# Reviewing a minibinder against MsrA

A loop cysteine, the catalytic residue with which MsrA enzymes repair oxidized methionine, marks this site. The target is peptide methionine sulfoxide reductase MsrA from a Chloroflexota bacterium, and the binder has 67 residues.

Target sequence: MNSAINKLATFAAGCFWGAEESYRTLKGVFSTRVGYMGGRINNPTDHDLHHGGFAEVVEVTYDPAQISYEQLLDVFWHSHNPTISNPGGLERSAIFFHDAEQKAAIEKSKGIVQANFQKAIATEIEPATQFHLADEHHQQYLYKHGLATCEVK

Starting binder: PPPRTKQEYEEELYRQLIELSKAKKAGASPEEIERLKRDFLALLREFEERIGPDSSFQLRYLYARLN

This is the structural model for those sequences.
């Protein structure tokens, strides 16, 4: 089992149901979980998660030998509109980096993809903080309700 | 009746994506698949016109991934 070499990537790209499905079936993605990140409350209640400045996120566990962080970023930039500014909003665009290499890759990719958008990219780029797992009924929501995307080659 | 909200559009559009996915898995006829695609795209266009073209990126991405 190669779980010891897997890495984490954390993306806020709107409603986490759709965001999760964008990553779940990619070759090299081991697993996905949906939850909340980026708020300022350490032990949030359910109310706090919805009102405390958290973002809905998908946490992607991936094998860097099969899929690169840059490939995950490509999915991020193309699976939602990153030019919508929504500061503090639950469904905002944000990337939570787990190390300096990820931060550098985000900034490079943002600079490249900006040419694809007429408006300035509004995505927040923040260090990852505590991930707050969402209720089980939110996990793989679209898949559990019968949507199954094809594996991307 | 009051205009359909963004959330009401999204719920129905996701329901139609799920319906399309299930029909493809079940081996539905090409005619049924085409009808489901037409219905989805027509509603998606209405969503974009009434709510805004910036609101549909995720739905369009998942639709492309389904096909």

All structures and binding changes here are computed predictions, with no laboratory measurement behind them. Each variant adds substitutions to the reference, the best binder so far, and they carry forward only if it becomes the new reference.

## 1. Positions 25 and 57

With tryptophan in place of Lys25 and leucine in place of Phe57, predicted binding is reduced. In the starting binder, Lys25 in helix 1 has no steady partner, while Phe57 in helix 3 rests against target His80 and Asn81. The variant cannot be placed reliably, so its contacts offer no explanation.

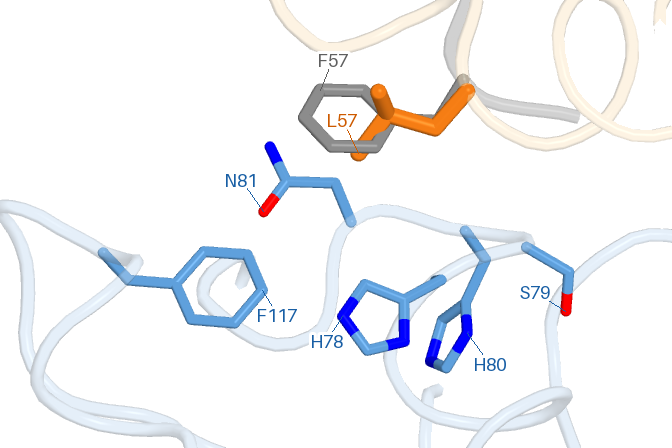
Leucine (orange) in place of Phe57 (gray), with target His80, Asn81 and Phe117 among the blue residues. Here and below, any dashes link polar atoms that lie close in one sampled model; the text follows the consensus of the predictions, so the two can differ.

## 2. Positions 58 and 65

Proline in place of Gln58, with glutamate in place of Arg65, underperforms in silico. Gln58 hydrogen-bonds to the backbone of target Ala13, and Arg65 to target Ser22, Thr25 and Cys150. The variant's pose is uncertain; proline may distort helix 3, and the charge reversal may undo arginine's bonds.

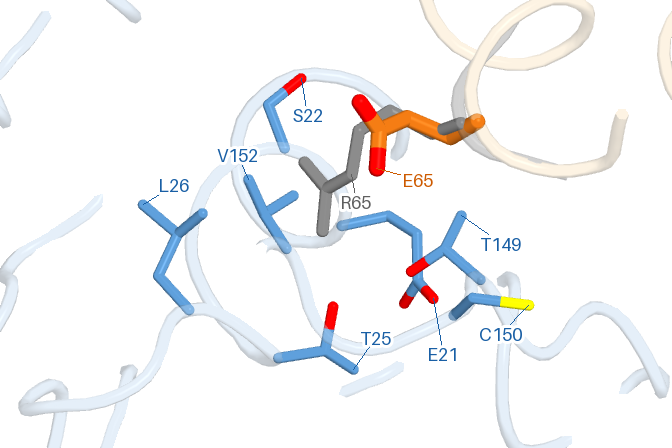
Glutamate in place of Arg65, overlaid on the reference pose near target Ser22, Thr25 and Cys150.

## 3. Positions 18 and 21

The predicted effect of histidine in place of Ile18 and phenylalanine in place of Ser21 is negative. From helix 1, Ile18 lies against target His145, Gly146 and Leu147, while Ser21 bonds to the target backbone at Gly146 and Ala148. Losing aliphatic packing or the hydroxyl could matter, but no dependable pose emerges.

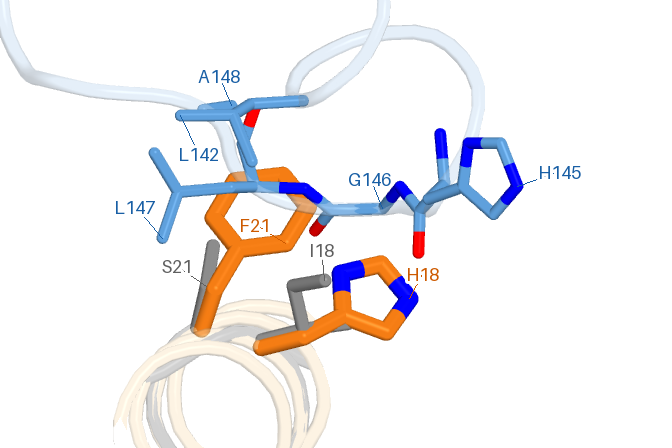
Histidine in place of Ile18 and phenylalanine in place of Ser21, overlaid on the reference pose beside target His145 to Ala148.

## 4. Positions 14 and 57

With phenylalanine in place of Tyr14 and tryptophan in place of Phe57, predicted binding is greatly improved. Tyr14, in helix 1, touches only target Leu142; Phe14 adds target Cys15, Trp17 and Gly18. Trp57 keeps target His80 and Asn81 and reaches Phe117. Binder Lys6 also gains a salt bridge to target Glu91, although binder Glu10 approaches that same negative charge.

Shedding the hydroxyl may let one ring settle closer while the larger indole covers more surface, but their contributions cannot be separated. This variant becomes the reference.

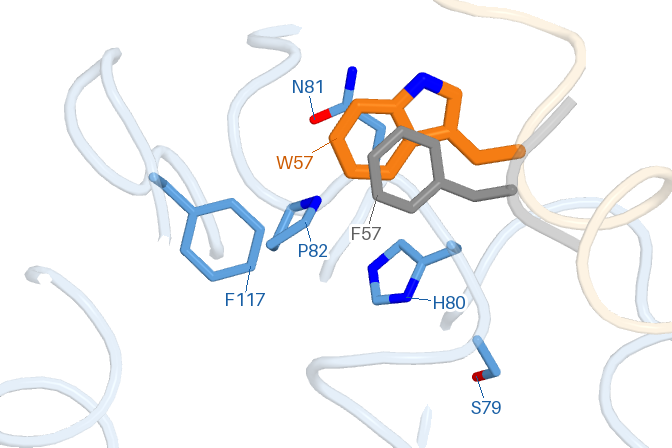
Tryptophan in place of Phe57, with target His80, Asn81 and Phe117.

## 5. Positions 14 and 58

Leucine in place of Phe14, with lysine in place of Gln58, underperforms badly in silico. Leu14 retains only target Leu142. Lys58 keeps the bond to target Ala13 and touches Ser79, but loses glutamine's bond to the target Cys15 backbone. Binder Lys6 loses its salt bridge too. Reduced contact around the cysteine is a plausible cause.

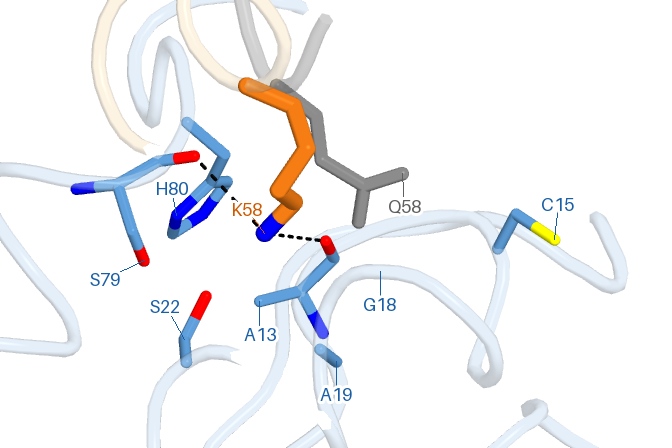
Lysine in place of Gln58, with target Ala13, Cys15 and Ser79.

## 6. Positions 11 and 58

Arginine in place of Glu11 and asparagine in place of Gln58 leave predicted binding essentially unchanged. In helix 1, Arg11 leans on target Trp17, which glutamate only grazes. The shorter Asn58 trades hydrogen bonds to target Ala13 and Cys15 for others to Ser22 and Ser79, suggesting that either amide can find partners here. The reference stays.

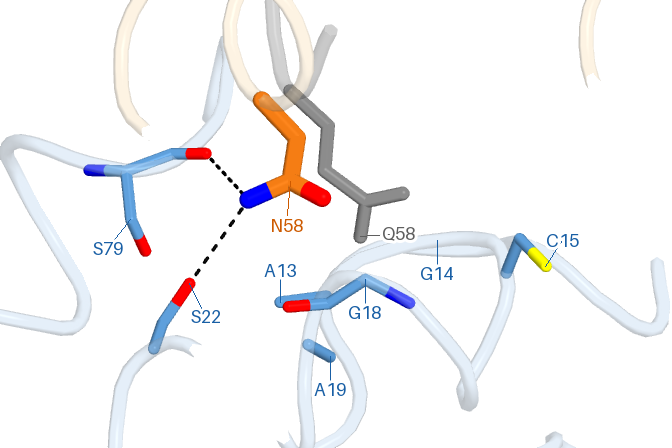
Asparagine in place of Gln58, with target Gly18, Ser22 and Ser79.

## 7. Position 25

Glutamine in place of Lys25 outperforms the reference in silico. Lysine merely brushes target Ala148, whereas glutamine sits against it and bonds to the target Gly146 backbone, a bond that binder Ser21 gives up. Binder Ile18 also gains target Leu142. A neutral amide appears to suit this loop's exposed backbone, and the variant becomes the reference.

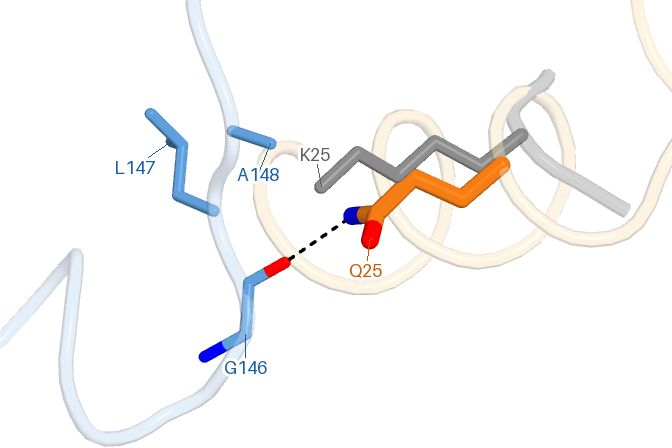
Glutamine in place of Lys25, with target Gly146, Leu147 and Ala148.

## 8. Positions 57 and 65

The predicted effect of histidine in place of Trp57 and glutamate in place of Arg65 is strongly negative. The smaller ring keeps target His80 and Asn81 but loses Phe117. Arg65 hydrogen-bonds to target Glu21, Ser22 and Thr25, while Glu65 only skims target Lys153. Glutamate's side chain cannot donate such bonds and may be repelled by target Glu21, though either substitution could be responsible.

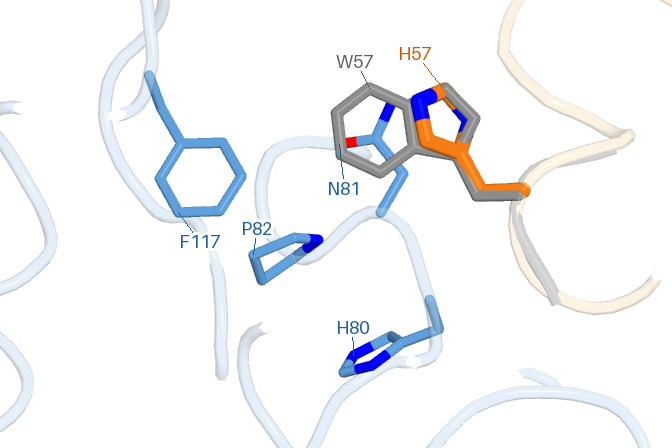
Histidine in place of Trp57, with target His80, Asn81 and Phe117.

## 9. Positions 21 and 57

With phenylalanine in place of Ser21 and histidine in place of Trp57, predicted binding is reduced. Phe21 spreads across target Gly146 to Thr149, but serine's bond to target Ala148 disappears, as do binder Gln25's contacts. His57 gains bonds to the target backbone at His78, His80 and Asn81, yet again misses Phe117. The gains apparently fail to repay the losses.

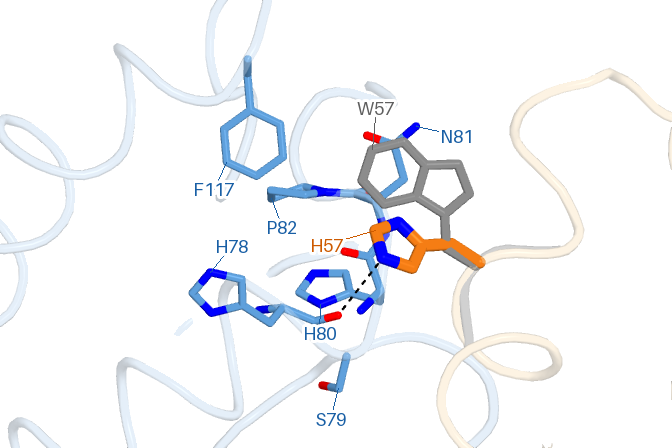
Histidine in place of Trp57, with target His78, His80, Asn81 and Phe117.

## 10. Positions 14 and 21

Tyrosine in place of Phe14, with arginine in place of Ser21, underperforms by a wide margin in silico. No trustworthy pose results. The hydroxyl may disturb the ring's fit at target Cys15 and Trp17, or arginine may crowd target Leu147 and Ala148, where serine fits. The starting binder docks with Tyr14, so tyrosine does not always prevent a pose.

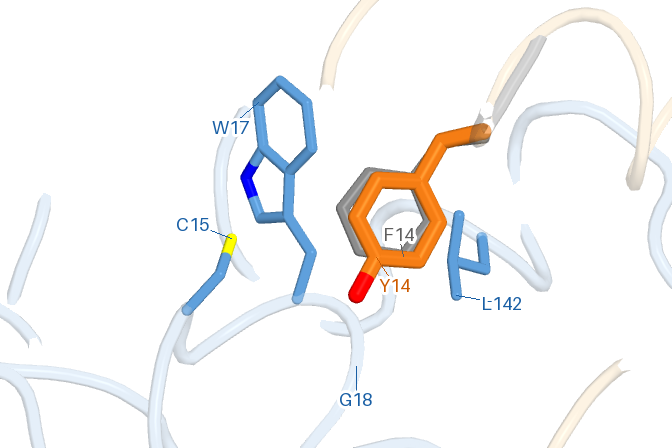
Tyrosine in place of Phe14, overlaid on the reference pose near target Cys15, Trp17 and Leu142.

## 11. Positions 11 and 62

With aspartate in place of Glu11 and serine in place of Leu62, predicted binding is sharply reduced. In the reference, Glu11 meets target Trp17, and Leu62 in helix 3 covers target Gly18 and Glu21. Both replacements are shorter and may lose this packing, but the variant's placement is too uncertain to tell.

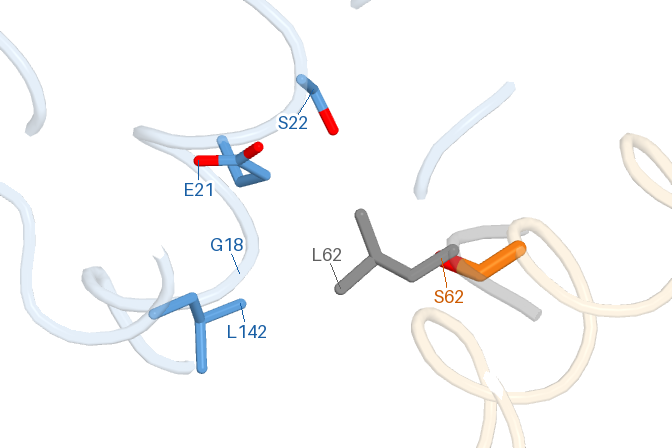
Serine in place of Leu62, with target Gly18, Glu21 and Ser22.

## 12. Positions 62 and 67

Isoleucine in place of Leu62 and glutamine in place of Asn67 have a positive predicted effect. Ile62 keeps target Gly18 and releases Glu21. At the binder's end, Gln67 reaches target Cys150, where asparagine has no lasting contact. Binder Arg65 regains a backbone bond to target Cys150, and binder Leu66 meets target Leu147. A better-seated tail may explain the gain, and both substitutions enter the reference together.

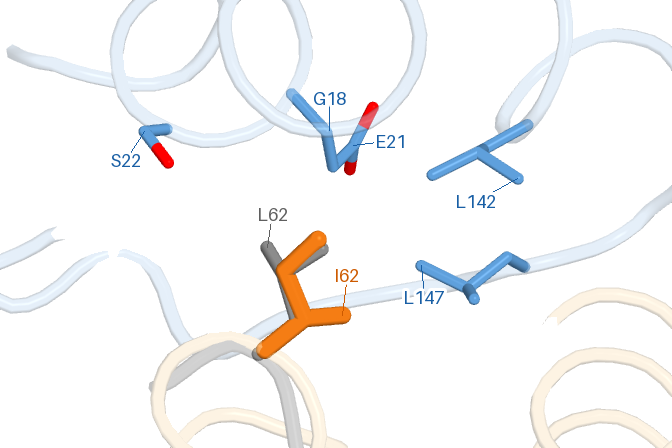
Isoleucine in place of Leu62, with target Gly18, Glu21 and Leu147.

## 13. Positions 54 and 66

Tyrosine in place of Asp54, with phenylalanine in place of Leu66, underperforms in silico. Both sit in binder loops. Tyr54 touches target Asn81 and Ile84 but lacks aspartate's hydrogen bond to the former and salt bridge to target Lys119. Phe66 meets target Leu147 as leucine does. The lost polar pairing is a likely cause, though contacts also shift elsewhere.

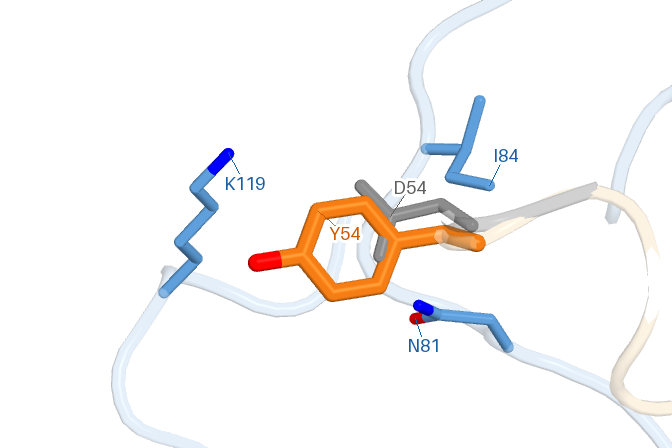
Tyrosine in place of Asp54, with target Asn81, Ile84 and Lys119.

## 14. Positions 4 and 10

Threonine in place of Arg4 and tyrosine in place of Glu10 have a strongly negative predicted effect. Loop position 4 has no steady target contact either way. In helix 1, Tyr10 removes the like-charge pairing with target Glu91 and touches target Cys15. However, binder Phe14 loses that cysteine and binder Asp54 loses its salt bridge. The two rings may compete for space, although a role for Arg4 remains possible.

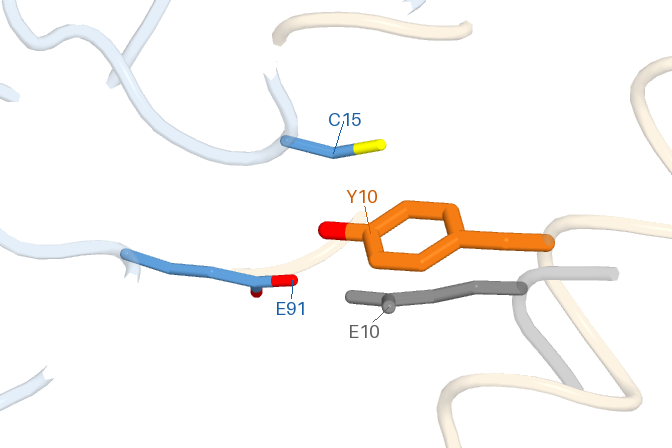
Tyrosine in place of Glu10, with target Cys15 and Glu91.

## 15. Position 25

With tyrosine in place of Gln25, predicted binding is greatly reduced. The ring touches target Val152, abandoning glutamine's partners, target Gly146 and Ala148. Binder Arg65 also loses target Thr149 and Cys150. Like lysine, tyrosine lacks the Gly146 backbone bond, which supports a role for the amide.

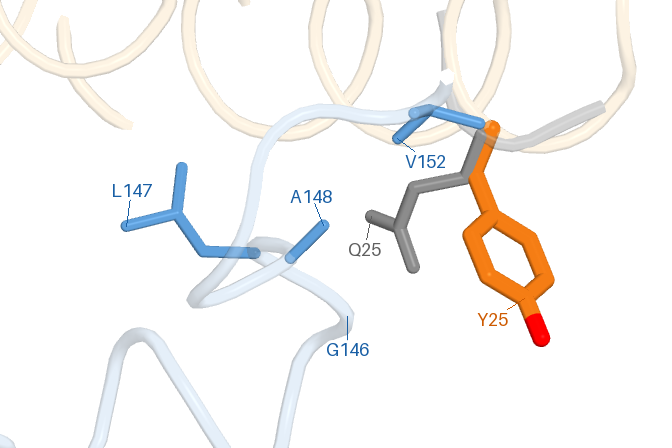
Tyrosine in place of Gln25, with target Gly146, Ala148 and Val152.

## 16. Position 22

Glutamate in place of Lys22 underperforms in silico. Both residues lie against target Gly146 from helix 1, so the contacts do not explain the result. The charge reversal may act at longer range or within the binder.

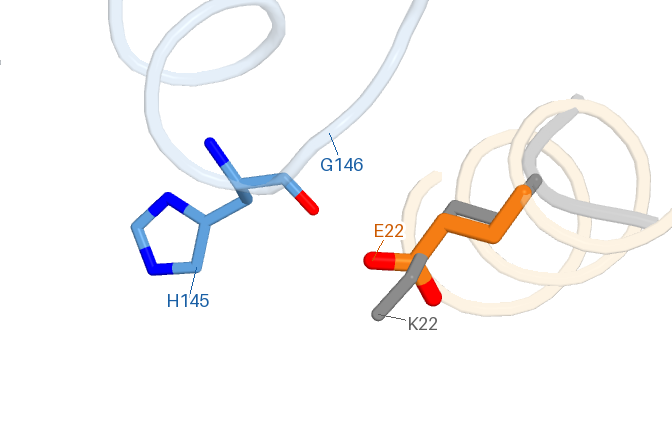
Glutamate in place of Lys22, with target His145 and Gly146.

## What the predictions favor

Variant 12 is the best overall, far outperforming the start in silico with a confidently modelled interface. It carries the new residues Phe14, Gln25, Trp57, Ile62 and Gln67.

Final binder: PPPRTKQEYEEELFRQLIELSKAKQAGASPEEIERLKRDFLALLREFEERIGPDSSWQLRYIYARLQ

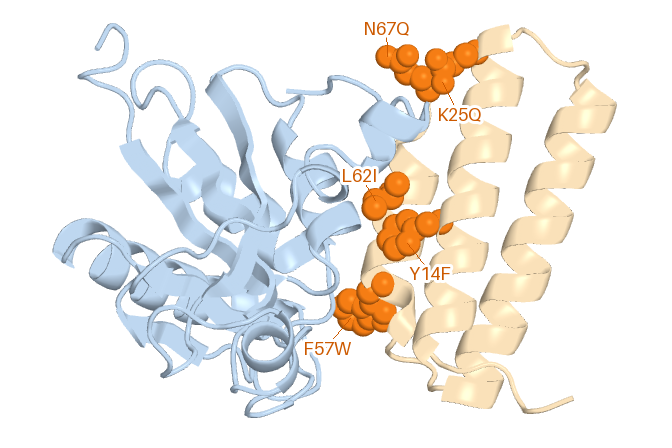
The final complex, with the target pale blue, the binder pale orange and side chains differing from the start as orange spheres.

The predictions favor two aromatic anchors, introduced together: phenylalanine at binder position 14 against target Cys15, Trp17, Gly18 and Leu142, and tryptophan at 57 spanning target His80, Asn81 and Phe117.

Along the target loop from Gly146 to Cys150, they favor aliphatic packing from binder Ile18 and Leu66, with hydrogen bonds to the target backbone from binder Ser21, Gln25 and Arg65. Gln25 is the only gain tested alone; Ile62 and Gln67 are supported as a pair. Elsewhere, they favor an amide at binder position 58 and an acid at 54 facing target Lys119.

The clearest binder substitutions to avoid are tyrosine at 25 and glutamate at 22. Paired substitutions also caution against bulk at 21, tyrosine at 10 or 54, glutamate at 65, serine at 62 and smaller side chains at either anchor.